# Nanobody edits against a bacterial tetratricopeptide repeat protein

The surface covered by the nanobody was a largely helical face of a bacterial tetratricopeptide repeat protein, where small hydrophobic and aromatic side chains lay among glutamines and glutamates. Every structure and binding effect described here was computed, not measured.

Target sequence: MSQSISTTQDDLAQKSTLELAQLLAEKCAIAPNDWHRLKANRKAQANQHITAALVYLESGQTQEALAHLQQAVGWLDRSVSPLPCPTHGTH

Starting nanobody: QVQLQESGGGLVQPGGSLRLSCAASGSIFTPNFMGWYRQPPGKQREWVATISSGGNANYADSVKGRFAISRDNAKNTVYLQMNDLKPEDTAVYYCNALVRGTVSWGQGTQVTVSS

The two are predicted to dock like this:
């Protein structure tokens, strides 16, 4: 087992940019159980898109990365709005 | 690990419609994003559309207003409704999903728009 402090620097040295982007995208993903609570949280929405964009960019998928970045901008500048709850009033 | 299976491709005349489906299996996690790419003959694969688990959709400019992406989270399935099809829409269409930071790809389905 690696030492806690030394492990952090060693882990970064051993991981590719793509691997780090994947870990960050998992951390920033809005889980289905959190969707109701976080759907209007603009920072959470932007981070989900920014980290997804980094995964796609590092995977060579520039157009999907660009699409995600444009969504992140829209969440931050408020040009994108939350969708209504799809099950509201139907149950 | 997520496995993706596309269906619904085929031959259609210009102006026609097709609906593509892509079912995700092999994981208990709902994909954060599902999407569609296409590879026209002799060209690089290009992005078409993406949809979040909450239903927010984005489209490439070349398909806006003609294509509609949707998903059914209970079935872990993404759909692409393609209307007003044109010969330049001819391509192999690939599904992808982003699940826990990992992108998975389907095998592709051929769409041919020809008279």
């Amino acid at each position: 087992m690696s030492q806690s402090i030394s492990t952090t620097q060693d882990d970064l040295a051993q991981k590719s940019t793509l691997e780090l982007a994947q870990l960050l995208a998992e951390k920033c993903a809005i889980a289905p159980n959190d969707w109701h609570r976080l759907k209007a949280n603009r920072k959470a929405q932007a981070n989900q898109h920014i980290t997804a964009a980094l995964v796609y960019l590092e995977s060579g998928q520039t157009q999907e990365a660009l699409a995600h970045l444009q969504q992140a901008v829209g969440w931050l500048d408020r040009s994108v709005s939350p969708l209504p709850c799809p099950t509201h009033g139907t149950h | 690990q997520v496995q993706l299976q596309e269906s619904g491709g085929g031959l259609v005349q210009p102006g026609g419609s097709l609906r593509l489906s892509c079912a995700a299996s092999g994981s208990i996690f709902t994909p954060n994003f599902m999407g569609w790419y296409r590879q026209p003959p002799g060209k690089q694969r290009e992005w078409v559309a993406t949809i979040s688990s909450g239903g927010n959709a984005n489209y490439a400019d070349s398909v806006k207003g003609r294509f509609a992406i949707s998903r059914d989270n209970a079935k872990n399935t993404v759909y692409l409704q393609m209307n007003d099809l044109k010969p330049e829409d001819t391509a192999v269409y690939y599904c992808n999903a982003l699940v826990r930071g990992t992108v998975s790809w389907g095998q592709g389905t051929q769409v041919t728009v020809s008279s």

Residues are numbered sequentially along each chain, without antibody-specific numbering. At the start, the binder's Phe33 in CDR1 lay against the target's Gln48, His49, Ala52 and His68. Binder Tyr37 and Thr50 hydrogen-bonded to target Glu64, and Arg100 in CDR3 formed a salt bridge with target Glu26. Each design was made from the best sequence so far, called the parent sequence.

## Design 1: T50Y/N56K/N96V

The binder with T50Y/N56K/N96V was predicted to be a much weaker hit than the parent sequence. No reliable binding position emerged. The binder's Asn56 in CDR2 and Asn96 in CDR3 had only grazed the target, whereas Thr50 in CDR2 had hydrogen-bonded to target Glu64. Tyrosine may have been too long to replace it, though no edit was isolated.

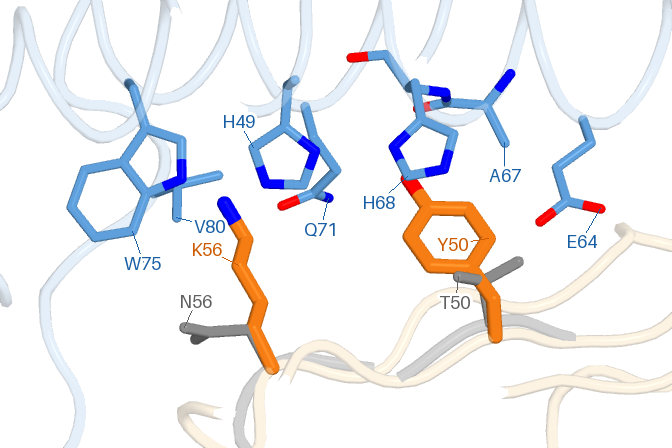
T50Y and N56K laid onto the parent pose near target Glu64, His68 and Trp75, with old side chains gray, new ones orange and target residues blue. Throughout, dashed lines are the polar contacts of just the one model drawn; only those that persist from model to model count as bonds in the text.

## Design 2: F33N/T50R/N96M

In silico, the F33N/T50R/N96M variant's affinity declined relative to the parent sequence. The binder docked differently. Its Asn33 left the site that phenylalanine had filled and merely brushed target Gln22 and Leu23. Binder Arg50 gave up target Glu64 for Leu23 and a salt bridge with Glu26, which the new Met96 also touched. These contacts apparently did not repay the loss of the original arrangement.

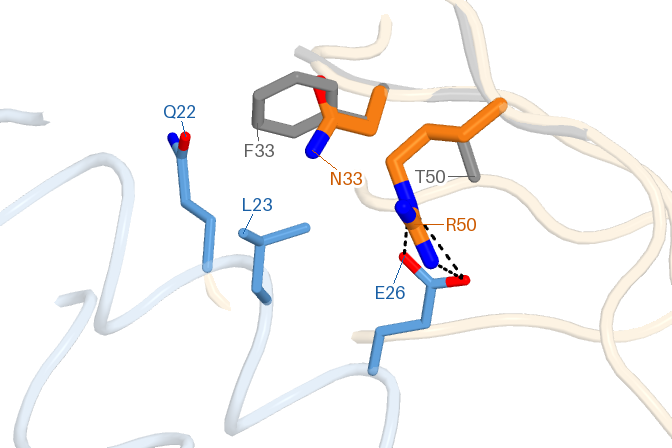
F33N and T50R near target Gln22, Leu23 and Glu26, with the old binder laid onto the new pose.

## Design 3: T30L/R100H

In terms of predicted binding, T30L/R100H was a step backward from the parent sequence. Leu30 in the binder's CDR1 touched target Pro32, as threonine had. Binder His100 still hydrogen-bonded to target Glu26, but the salt bridge was gone. Histidine is shorter than arginine and mostly uncharged, a plausible cause of the decline, although T30L may have contributed.

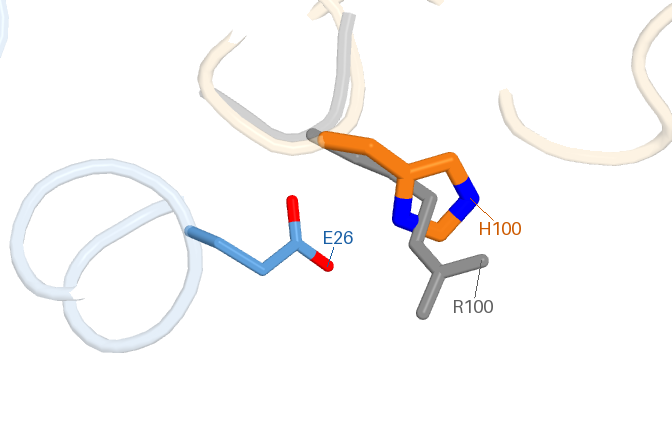
R100H beside target Glu26.

## Design 4: F33L/T50K/G101D

Owing to F33L/T50K/G101D, the modelled complex weakened greatly. Its geometry could not be settled. The edits removed the binder's ring beside target His49 and His68 and its hydroxyl beside Glu64. They also put an acid at binder position 101 in CDR3, where glycine had skimmed target Glu26. Charge repulsion there was one of several possible costs.

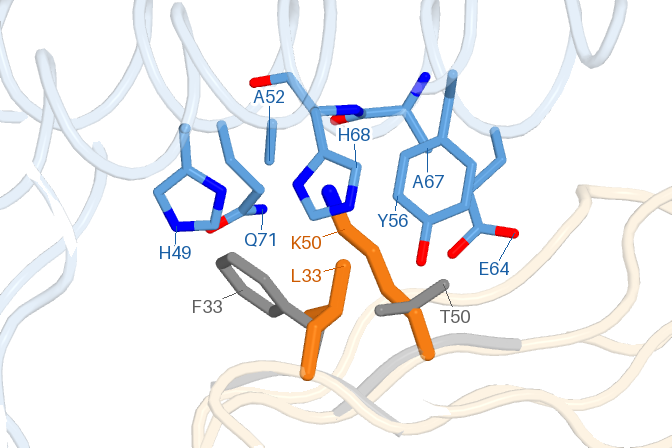
F33L and T50K laid onto the parent pose near target His49, Ala52, Glu64 and His68.

## Design 5: S53K/L98F

Per the model, S53K/L98F probably boosted affinity for the target. In the binder's CDR3, Leu98 had rested against target Ala52, while Phe98 also reached Ala25, Val55 and Tyr56. A broad ring seemed well suited to this hydrophobic patch. In CDR2, Ser53 had hardly met the target, but the longer Lys53 lay against its Trp35.

Binder Phe29 also gained contact with target Pro32, and binder Asn32 a hydrogen bond to target Gln48. Either edit could have driven the gain, and both were carried forward.

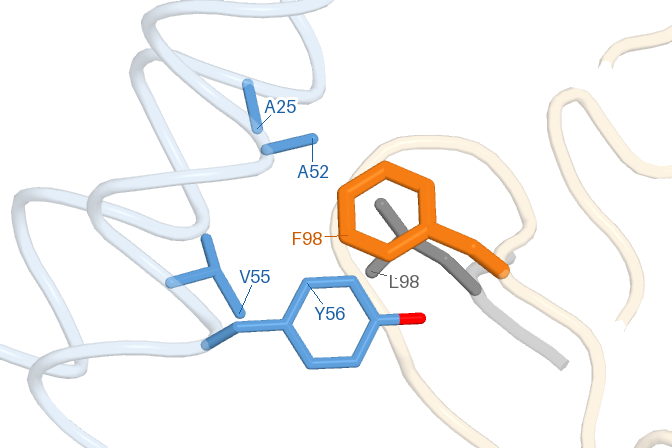
L98F among target Ala25, Ala52, Val55 and Tyr56.

## Design 6: N56D/A57M

Computationally, the binder carrying N56D/A57M bound very unfavorably compared with the parent sequence. Both CDR2 positions had been peripheral. Binder Asp56 found a hydrogen bond to target Gln45, while Met57 only grazed target Gln71 and Leu83. Elsewhere the binder gained backbone hydrogen bonds to target Gln63 and Gln22, but lost its Phe29 contact with Pro32, its Asn32 bond to Gln48 and its Tyr37 contact with Gln61. This mixed exchange did not clearly explain so large a drop.

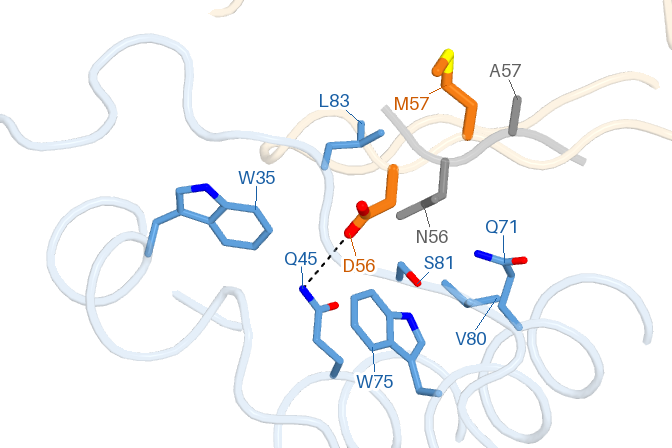
N56D and A57M near target Gln45, Gln71, Trp75 and Leu83.

## Design 7: F33I/A57G/R100Q

The binder with F33I/A57G/R100Q was predicted to be a far weaker hit than the parent sequence. It had no dependable placement. Branched isoleucine replaced the binder's flat ring beside target His49 and His68, and neutral glutamine could not form a salt bridge with target Glu26. Either loss could have mattered, as could the flexibility that glycine added to CDR2.

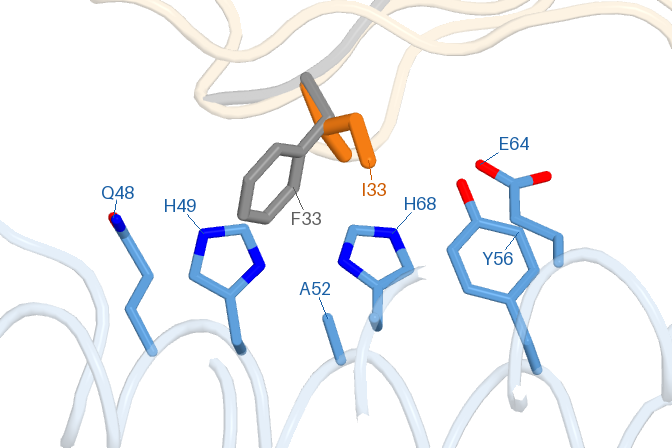
F33I laid onto the parent pose near target Gln48, His49, Ala52 and His68.

## Design 8: N56D/F98W/G101S

In silico, the N56D/F98W/G101S variant's affinity fell steeply relative to the parent sequence. The modelled arrangement was unreliable. The binder's Phe98 and Gly101 had both faced target Ala25 and Val55, so enlarging both may have crowded that patch. N56D had already appeared in one setback and could also have contributed.

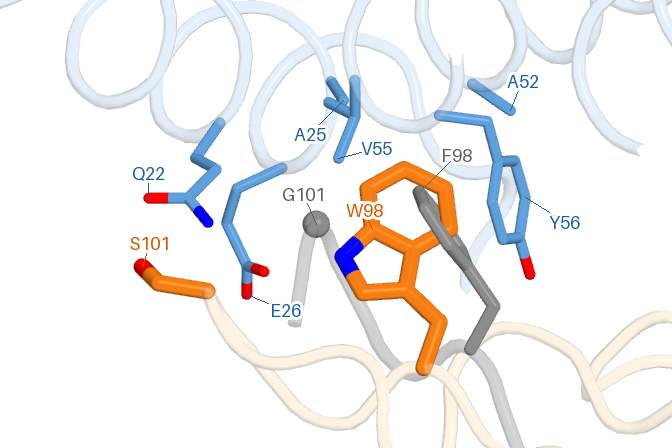
F98W and G101S near target Gln22, Ala25, Val55 and Tyr56.

## Design 9: F98K/G101S

In terms of predicted binding, F98K/G101S was a long step backward from the parent sequence. The binder could not be placed with confidence. Its Lys98 brought a charge where phenylalanine had covered target Ala25, Ala52, Val55 and Tyr56, and burying a charge among such residues is usually costly. The accompanying serine prevented a firm attribution.

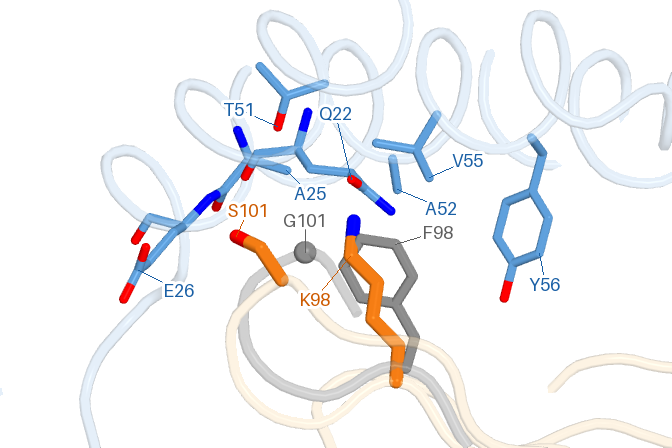
F98K and G101S laid onto the parent pose near target Ala25, Ala52, Val55 and Tyr56.

## Design 10: T50I/R100Y

Owing to T50I/R100Y, the modelled complex weakened sharply. The binder shifted to another pose. Its Ile50, lacking the hydroxyl that had bonded to target Glu64, lay against target Pro32. Binder Tyr100 left target Glu26 for the patch of Ala25, Ala52, Val55 and Tyr56, and hydrogen-bonded to target Gln22 and, through backbone, His68. This extensive contact apparently could not replace the original polar pairings.

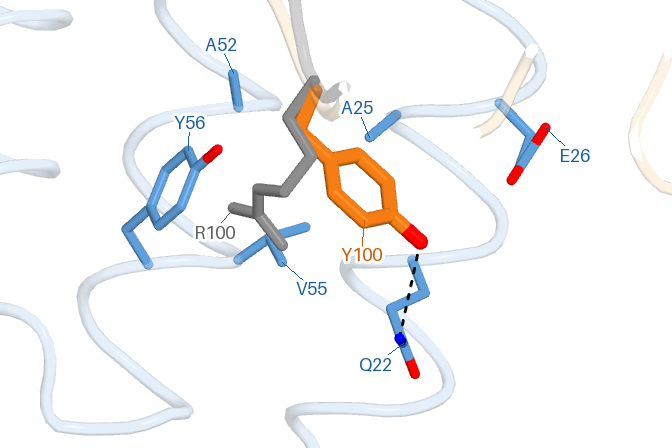
R100Y near target Gln22, Ala25, Val55 and Tyr56, with the old binder laid onto the new pose.

## Design 11: N58W/G101I

Per the model, N58W/G101I probably lowered affinity for the target severely. No trustworthy complex resulted. Asn58 in the binder's CDR2 had touched target Ala67 and hydrogen-bonded to Gln71, a close polar fit that bulky tryptophan was unlikely to reproduce. Isoleucine also added bulk at binder position 101, so either edit might have obstructed docking.

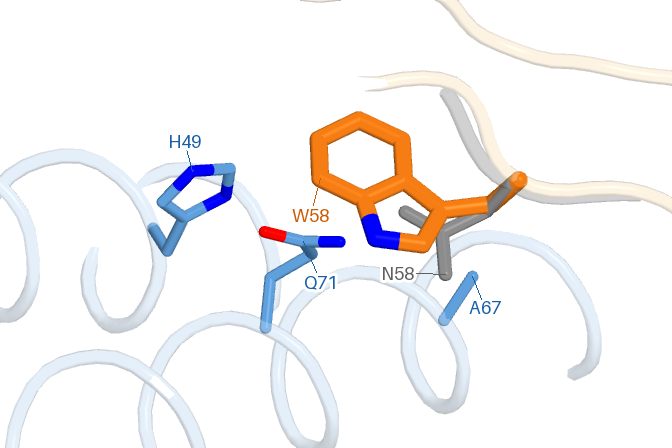
N58W laid onto the parent pose near target His49, Ala67 and Gln71.

## Design 12: F98W/G101N

Computationally, the binder carrying F98W/G101N bound far less favorably than the parent sequence. Its position was again uncertain. Tryptophan may have outgrown the hydrophobic patch around target Val55. However, acidic, polar and hydrophobic replacements of binder Gly101 had all accompanied the same result, suggesting that this position needed glycine's small size or backbone freedom.

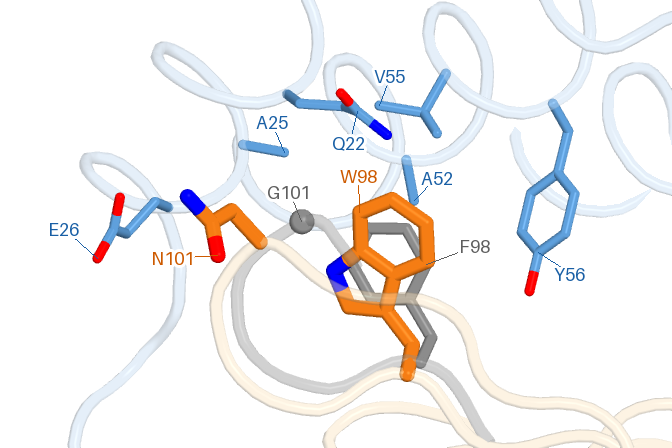
F98W and G101N laid onto the parent pose near target Gln22, Ala25, Val55 and Tyr56.

## Design 13: T30S/K53R

The binder with T30S/K53R was predicted to be a stronger hit than the parent sequence. Binder Arg53 kept lysine's contact with target Trp35 and added a hydrogen bond to the backbone of target Ile30. Its flat guanidinium group can lie against a ring while donating hydrogen bonds, a likely advantage here. Binder Ser30 only brushed target Pro32, where threonine had by then no steady contact.

The binder's Asn32 also bonded to the target's Ile30 backbone and its Arg100 reached Ala29, while its Phe98 lost touch with Ala25. Both edits were carried forward, their separate effects unknown.

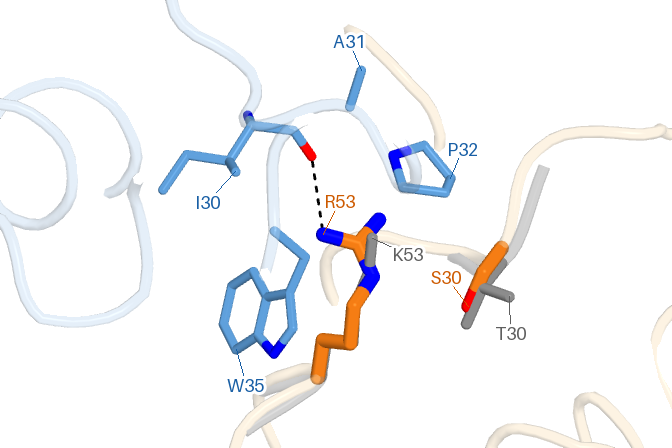
K53R and T30S near target Ile30, Ala31, Pro32 and Trp35.

## Design 14: I28D/F29Y/V103I

In silico, the I28D/F29Y/V103I variant's affinity improved over the parent sequence. In the binder's CDR1, Tyr29 extended the ring's contact from target Pro32 to Ala31, while position 28 made no steady contact before or after. In CDR3, the extra carbon of Ile103 let it reach target Val55 as well as Tyr56.

Binder Arg53 now touched target Pro32, binder Phe98 regained Ala25, and the backbone of binder Gly101 bonded to Gln22, although binder Arg100 left Ala29. Modest enlargement of existing contacts plausibly explained the gain. All three edits were carried forward.

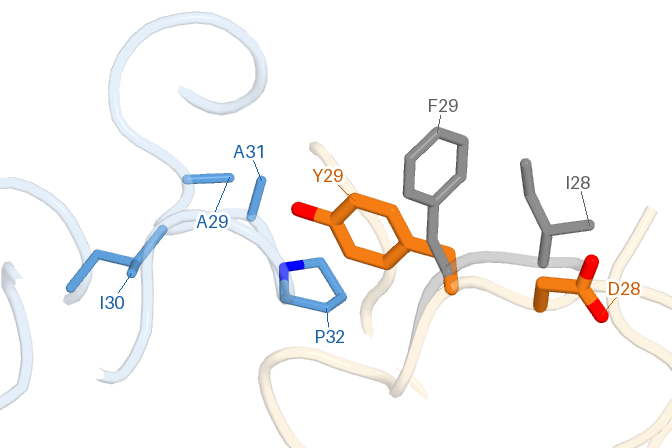
F29Y and I28D near target Ala29, Ile30, Ala31 and Pro32.

## Design 15: R53I/I103V

In terms of predicted binding, R53I/I103V was a major step backward from the parent sequence. Binder Ile53 kept contact with target Pro32 but lost Trp35 and the bond to the Ile30 backbone, and binder Val103 no longer reached target Val55. The binder's Tyr29 also let go of target Ala31 and Pro32, and its Asn32 lost the bond to Gln48. Since valine at 103 had served in earlier parent sequences, R53I was the likelier main cause.

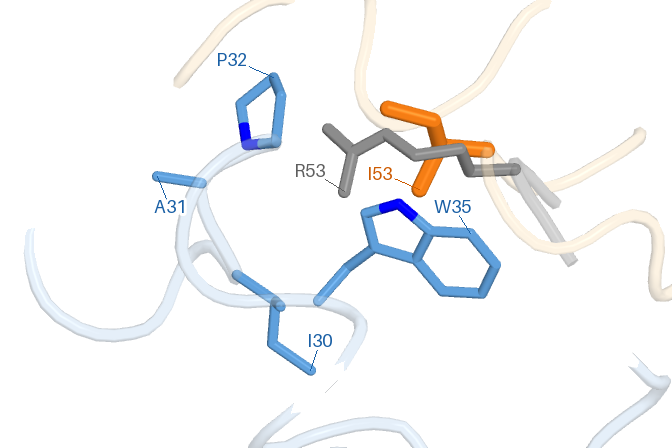
R53I near target Ile30, Pro32 and Trp35.

## Design 16: T50R/G54N

Owing to T50R/G54N, the modelled complex weakened markedly. Despite its opposite charge, binder Arg50 did not pair with target Glu64 as threonine had, and instead touched His68 and bonded to the backbone of Ala67. Asn54 in CDR2 rested against target Trp35, which glycine had only skimmed. Binder Tyr29 lost target Ala31, and framework Trp105 lost target Gln61. As in the other designs that replaced Thr50, a larger side chain seemed unable to keep the fit at Glu64.

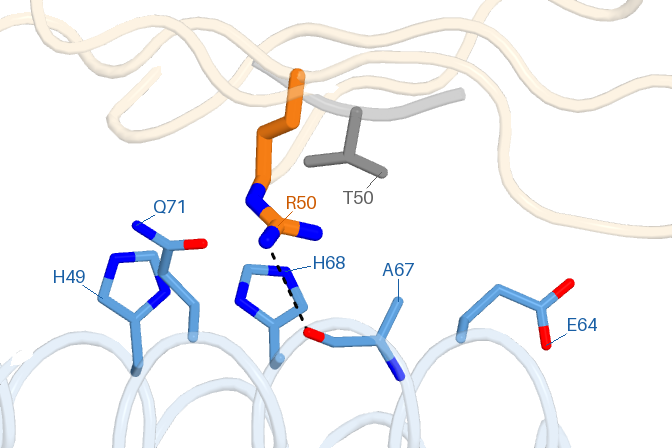
T50R near target Glu64, Ala67, His68 and Gln71.

## The final design

Design 14 was the best overall, differing from the start by I28D/F29Y/T30S/S53R/L98F/V103I. It was predicted to bind far better than the starting nanobody, through a confidently modelled interface.

Final nanobody: QVQLQESGGGLVQPGGSLRLSCAASGSDYSPNFMGWYRQPPGKQREWVATISRGGNANYADSVKGRFAISRDNAKNTVYLQMNDLKPEDTAVYYCNAFVRGTISWGQGTQVTVSS

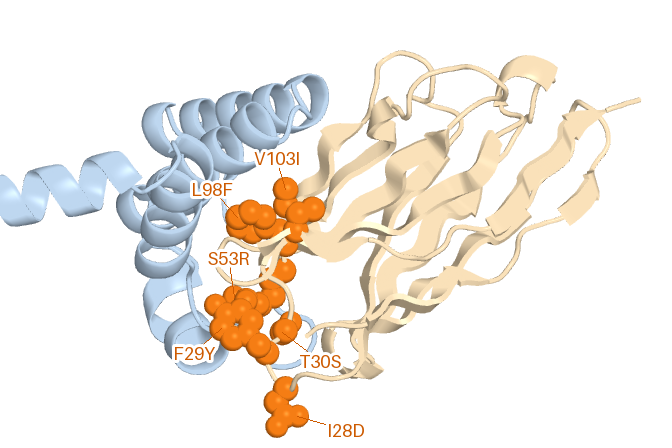
The whole final complex, with the target pale blue, the binder pale orange and the side chains that differ from the start as orange spheres.

## What the target wants from a binder

The predictions favored hydrophobic cover for the target's Ala25, Ala52, Val55 and Tyr56, supplied by binder Phe98 and Ile103, and an aromatic ring at binder position 33 against target His49 and His68. Around target Ile30, Pro32 and Trp35, they favored a long hydrogen-bond donor such as Arg53, with Tyr29 alongside.

They also favored keeping the binder's polar contacts: the small Thr50 and framework Tyr37 at target Glu64, Asn58 at Gln71, Asn32 at Gln48, Arg100 beside Glu26, and the Gly101 backbone at Gln22. Framework Trp47 and Trp105 completed the interface at the target's Gln61 to Ala67 stretch.

The changes to avoid in the binder were larger residues at 50, any side chain at 101, nonaromatic residues at 33, tryptophan or lysine at 98, charge at 56, and loss of arginine at 53 or 100. Because every design combined edits, these preferences remain inferences from computed complexes.